A minibinder and its variants against a bacterial MIP18 family-like protein

Our starting design is an 86-residue minibinder that lays two helices against a bacterial MIP18 family-like domain-containing protein. Every structure and binding outcome here is computed, and nothing has been measured.

The target: MREALKEVIDPEIGVNIVDLGLVYRIERTEARIVVTMTMTSPACPMAGVVIDDVQATLGELTSDALPVDVDLVWEPPWAPKMMSEAAREQMGWPIA

The starting binder: PDLRGLSRSEKRAVGKAERRARRRRALREYAKNARAVFEAKMRRLERQRDEALRAGGDGAKKEEEVEEWMMFERIKLKLLLRQAAQ

A model of the two together, with the target as the first chain:
Amino acid sequence: MREALKEVIDPEIGVNIVDLGLVYRIERTEARIVVTMTMTSPACPMAGVVIDDVQATLGELTSDALPVDVDLVWEPPWAPKMMSEAAREQMGWPIA
Amino acid sequence: PDLRGLSRSEKRAVGKAERRARRRRALREYAKNARAVFEAKMRRLERQRDEALRAGGDGAKKEEEVEEWMMFERIKLKLLLRQAAQ
């Protein structure tokens, strides 16, 4: 499931939400899938678009039609250090 | 868009296209004020950096964290404006 979410792109940054460090947890029970995630800023108006993409992406993976819930959280607050090296390279982050 | 008569695969393709279109519209609307938002964030970050420099002690660690945020915001603005111009 985590690899599948690499298809979901933060539209502001153009990098996938997994490499940005936005996905905190993915939990699957017999009843549902819960994705606990955040955004890089609480003020970003595009959170709904990203949430829709997460739900659609995981919904396509599960043939048993498990509901996909997204739990948008703000703790711990996201910070740039949460990005993978791949995300930094893709963004063009300066190398020391 | 009318989905009647479409296969399951074709319905998925239409859904993906609609989500892409919504993302593009949201991006363009957000970009209209991107520079003003960026400037406000940078003013706040600069104040935090100045406070960290005055604090001494743990201030060097805090300053480094603020510098990472400032770099992130600069790169994000560049990427956002490039994508919005396409």

Binder helix 1 runs along the target from P45 to E60, pairing arginines with the acidic D52 and D53. Helix 2 sets W69, M71, F72, I75 and L79 against a hydrophobic target surface that includes I13, W78, P80, M91 and W93. Both helices reach the target loop carrying E12. This design is our first running best, and each step mutates whichever binder holds that place.

What does W69L do to the strength of the complex? Nothing notable, by prediction. The tryptophan covers target W78, A79 and P80, while leucine reaches only P80. Binder E68 also loses its salt bridge to target R88, and binder K76 gains a hydrogen bond to target T40. The large ring seems dispensable, but the start remains the running best.

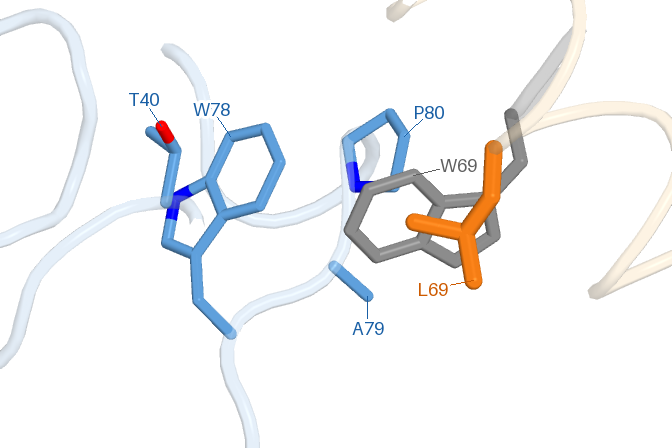
W69L beside target W78, A79 and P80, with the old side chain gray, the new one orange and target residues blue. Only one of the repeated predictions is pictured each time, with dashes for its possible hydrogen bonds; the text counts only contacts that most of the models share.

Does R23A bring about stronger binding than that of the running best? Yes, stronger binding is predicted. Arginine on helix 1 lies against target V49 and forms a salt bridge with D53. Alanine gives up the bridge, keeps V49 and adds target P11, while binder L27 meets target E12. Perhaps a small residue lets the helix settle closer. We carry R23A forward.

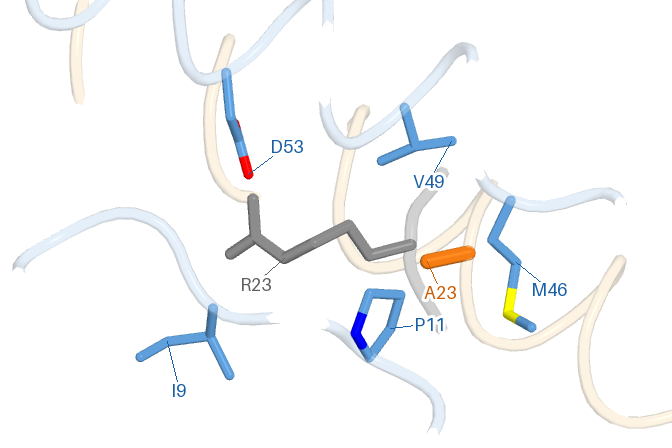
R23A among target P11, M46, V49 and D53.

Do K16H and I75F together reduce the binder's affinity for the target? Yes, predicted affinity falls sharply. Position 16 on helix 1 only grazes the target before and after. On helix 2, isoleucine touches target M91 and W93, but phenylalanine keeps only M91, and binder E68 loses its bridge to target R88. The ring may fit poorly, though this step cannot separate the mutations. We keep neither.

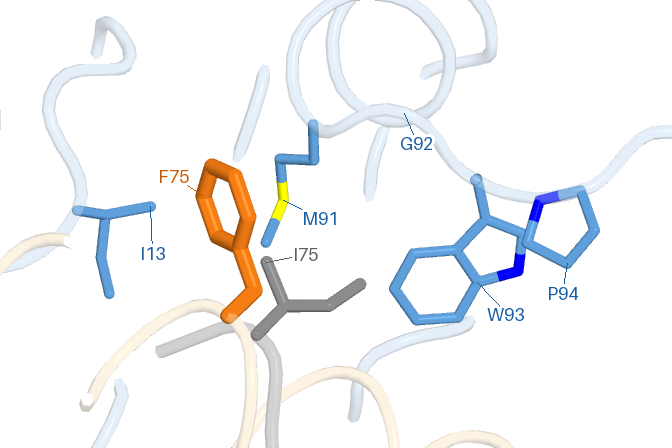
I75F near target I13, M91 and W93.

Would you rate R22Y with K76L as positive, negative or null for affinity? Negative, the prediction suggests. Tyrosine on helix 1 still touches target V49, and leucine on helix 2 still touches target E12. However, the salt bridges to target D52 and E12 vanish, along with the lysine's contact with I13. Losing those charge pairs plausibly explains the drop, and both mutations are set aside.

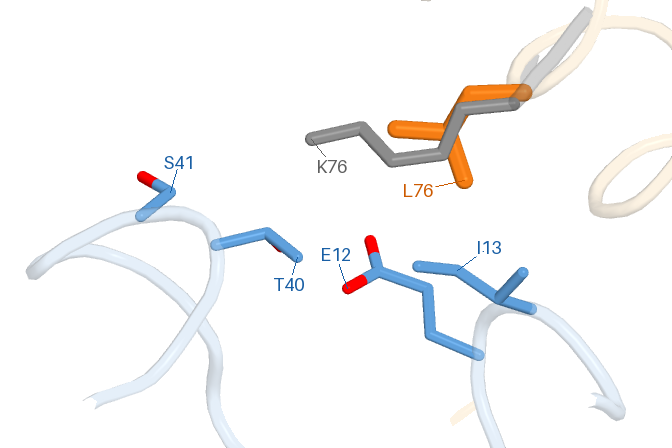
K76L beside target E12, I13 and T40.

Where does the R12I variant land relative to the running best? On par in predicted binding. Here the helix 1 arginine forms a salt bridge with target E60, and isoleucine keeps the contact without the charge. That bridge apparently adds little, as is common when water competes for the charges. We stay with R12.

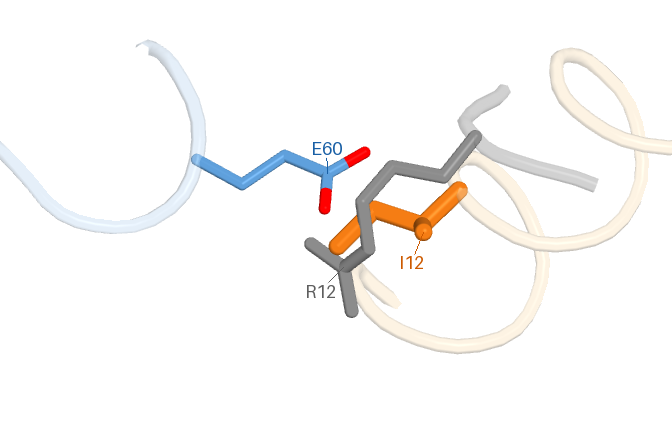
R12I next to target E60.

Do L80T and Q83N do anything to binding at all? Yes, they are predicted to strengthen it. In the running best, both helix 2 residues merely brush the target's E12 loop. Threonine and asparagine each hydrogen-bond to the E12 backbone, T80 adds a backbone-to-backbone bond, and binder L27 gains target P11. Short polar side chains seem to suit this exposed backbone. We carry both forward, with the credit shared.

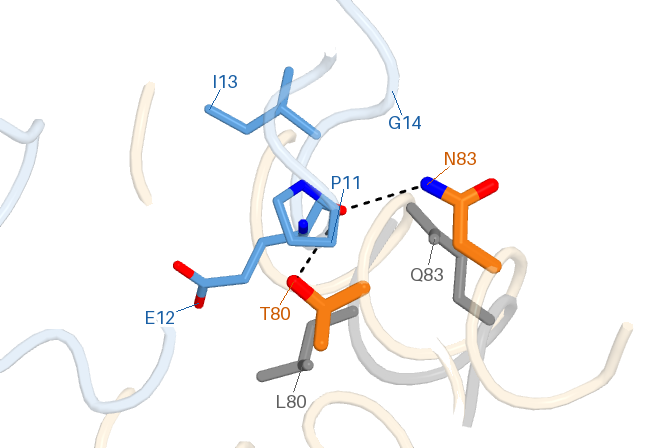
L80T and Q83N along target P11, E12, I13 and G14.

What does M71I do to the strength of the complex? Its computed strength hardly moves. Methionine and isoleucine both rest on target W93 and P94, so either hydrophobic shape appears to serve this part of helix 2. M71 stays.

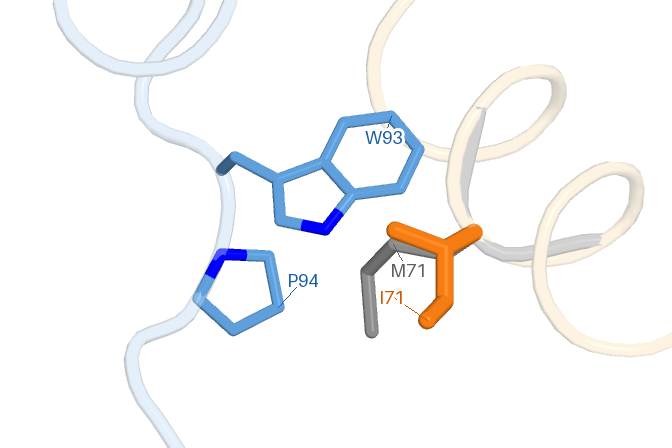
M71I beside target W93 and P94.

Does Y30A give stronger binding than the running best? Yes, modelled binding improves. The helix 1 tyrosine hydrogen-bonds to target E12 and leans on E12, P45 and M46, all of which alanine scarcely reaches. The contacts do not explain this gain, a reminder that a visible hydrogen bond need not be a net benefit. Y30A joins the running best.

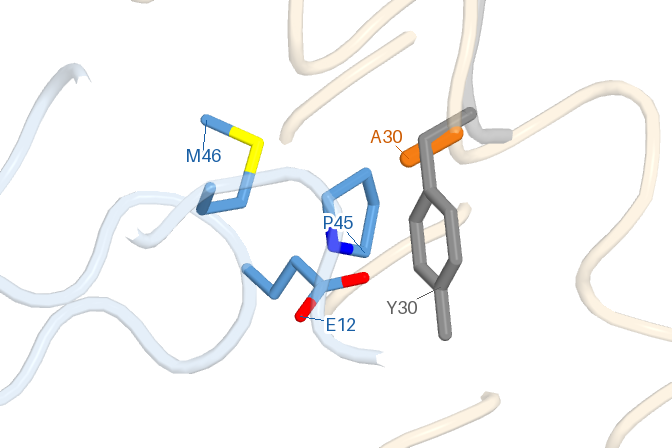
Y30A facing target E12, P45 and M46.

Do I75Q and L79W reduce affinity for the target? Yes, and the predicted loss is large. On helix 2, glutamine keeps target M91 and bonds to its backbone, but loses W93. Tryptophan trades leucine's contacts with target I13 and M91 for a spread from P11 to G14, while binder T80 and N83 lose hydrogen bonds to the E12 backbone. Polarity in a greasy patch, crowding at the loop, or both could be responsible. Neither mutation is kept.

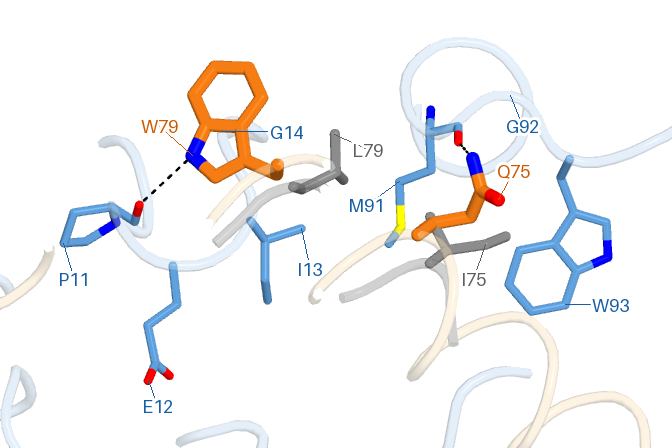
I75Q and L79W with target P11 to G14 and M91 to W93.

Is A23N with E68S positive, negative or null for affinity? Negative, as modelled. Where the helix 1 alanine makes only glancing contact, asparagine meets target V49 and hydrogen-bonds to D53. On helix 2, serine loses glutamate's salt bridge to target R88 and most of its contact with P80 and W93. Either those losses or the extra size at 23 may be the cost. We retain A23 and E68.

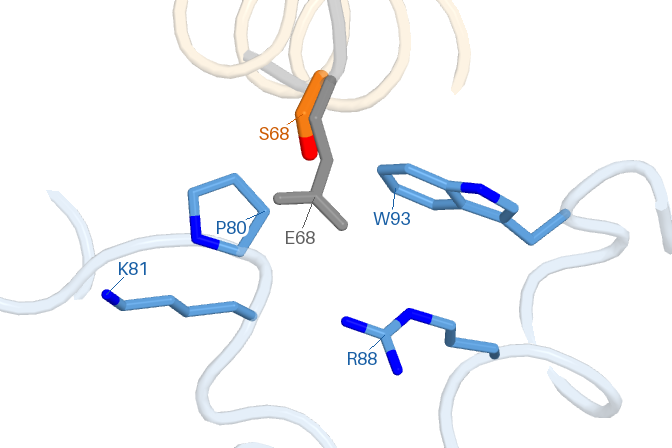
E68S near target P80, R88 and W93.

Where does the variant with A26V and G57R land relative to the running best? Above it, by prediction. Alanine on helix 1 touches only target M46, whereas valine reaches P45, M46 and V49, and binder A30 now meets P45 too. Position 57 on helix 2 makes no lasting target contact either way. Fuller hydrophobic packing is the likelier cause, though valine is not tested alone. Both go forward.

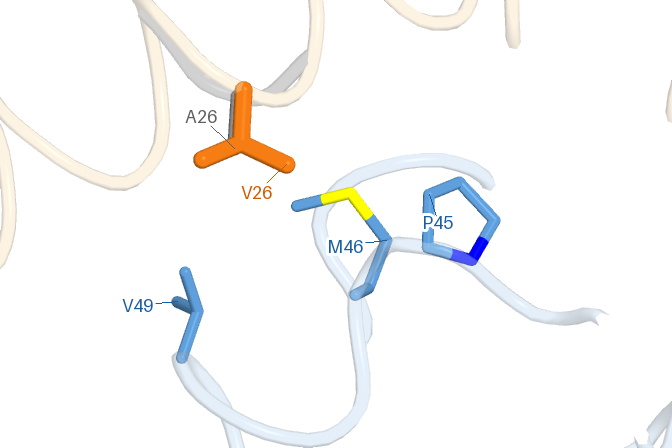
A26V against target P45, M46 and V49.

Do R19H and M71G do anything to binding at all? Yes, they greatly weaken it in the prediction. The helix 1 arginine spans target D52, D53 and A56, with a salt bridge to D53; histidine touches V49 and D53 and makes no bridge. Glycine gives up nearly all of methionine's contact with target W93 and P94, and may also loosen helix 2. Either could matter, and we keep neither.

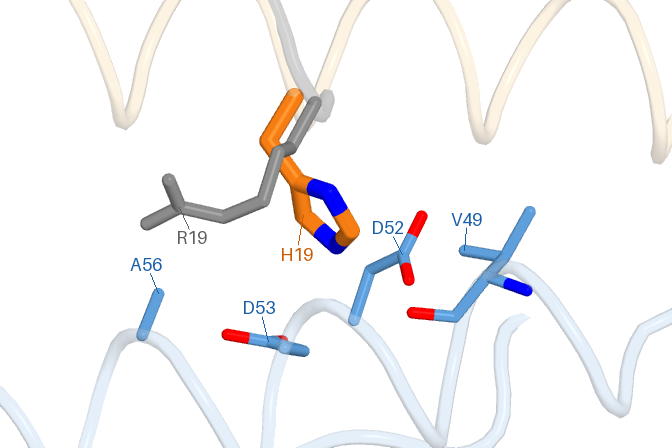
R19H beside target V49, D52, D53 and A56.

What does V26L do to the strength of the complex? Nothing notable is predicted. Leucine keeps target M46 but loses valine's contacts with P45 and V49. Those extra contacts therefore look optional, and what counts may simply be a hydrophobic side chain larger than alanine against M46. V26 stays.

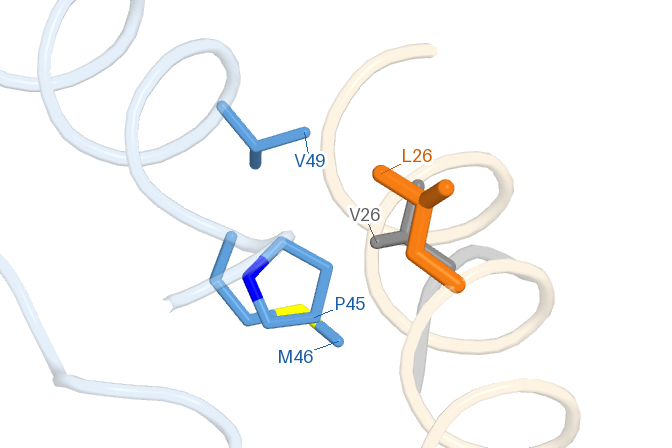
V26L with target P45, M46 and V49.

Does F72L bring about stronger binding than that of the running best? No, predicted binding weakens. The helix 2 phenylalanine nests among target I13, T40, W78, P80, M83, M91 and W93. Leucine holds only W78, P80 and W93, so it probably underfills the pocket despite being hydrophobic. We keep F72.

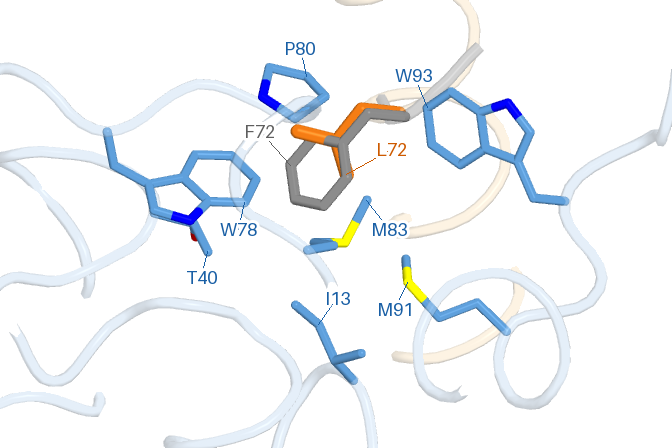
F72L among target I13, T40, W78, P80, M83, M91 and W93.

Does D50E reduce the binder's affinity for the target? No, expected affinity stays about the same. Neither acid makes persistent contact with the target from this helix 1 position, and the charge is unchanged, so there seems little to gain or lose. The running best stands.

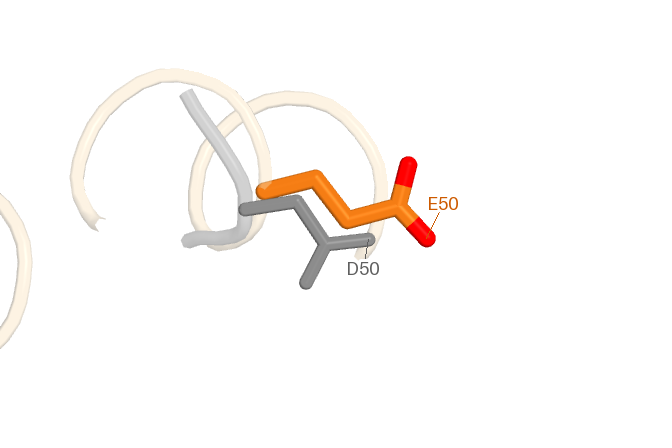
D50E, with no target residue close enough to be drawn.

How would you rate R22H with L27F for affinity: positive, negative or null? Strongly negative, by prediction. On helix 1, histidine loses arginine's salt bridge to target D52 and only skims V49. Phenylalanine keeps leucine's contacts with target P11 and E12 and adds M46, while a hydrogen bond to the E12 backbone is lost from binder N83 and gained by T80. The missing charge or a disturbed fit at the loop may be responsible. Both mutations are left behind.

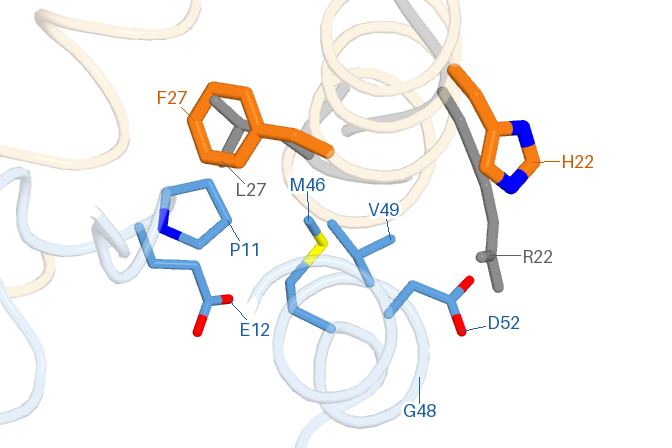
R22H and L27F near target P11, E12, M46, V49 and D52.

The best design overall carries R23A, A26V, Y30A, G57R, L80T and Q83N. Its predicted binding is far better than that of the start, and its interface is modelled with confidence.

Its sequence: PDLRGLSRSEKRAVGKAERRARARRVLREAAKNARAVFEAKMRRLERQRDEALRAGRDGAKKEEEVEEWMMFERIKLKLTLRNAAQ

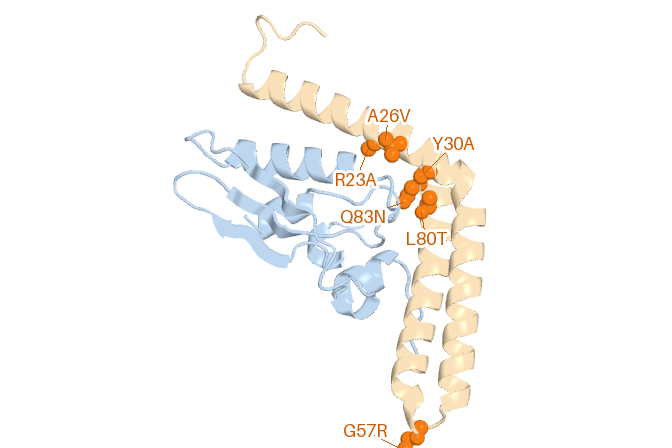
The whole final complex, with the target pale blue, the binder pale orange and side chains that differ from the start as orange spheres.

So what does this target want from a binder? On helix 2, the predictions favor phenylalanine at 72, filling the pocket lined by target W78, M91 and W93, with methionine or isoleucine at 71 and aliphatic residues at 75 and 79. They also favor short polar residues at 80 and 83, bonding to the backbone of target E12. On helix 1, they favor alanine at 23 and 30, valine or leucine at 26, and leucine at 27. Around this core, the preferred designs pair binder R19, R22, K76 and E68 with target D53, D52, E12 and R88, respectively. Binder positions 12, 50 and 69 tolerate the replacements tried.

The predictions argue against shrinking F72 to leucine or keeping the original bulk at 23 and 30. Less certainly, because the evidence comes from paired mutations, they also argue against breaking those charge pairs, placing aromatic rings at 27, 75 or 79, making 75 polar, or stripping 71 down to glycine.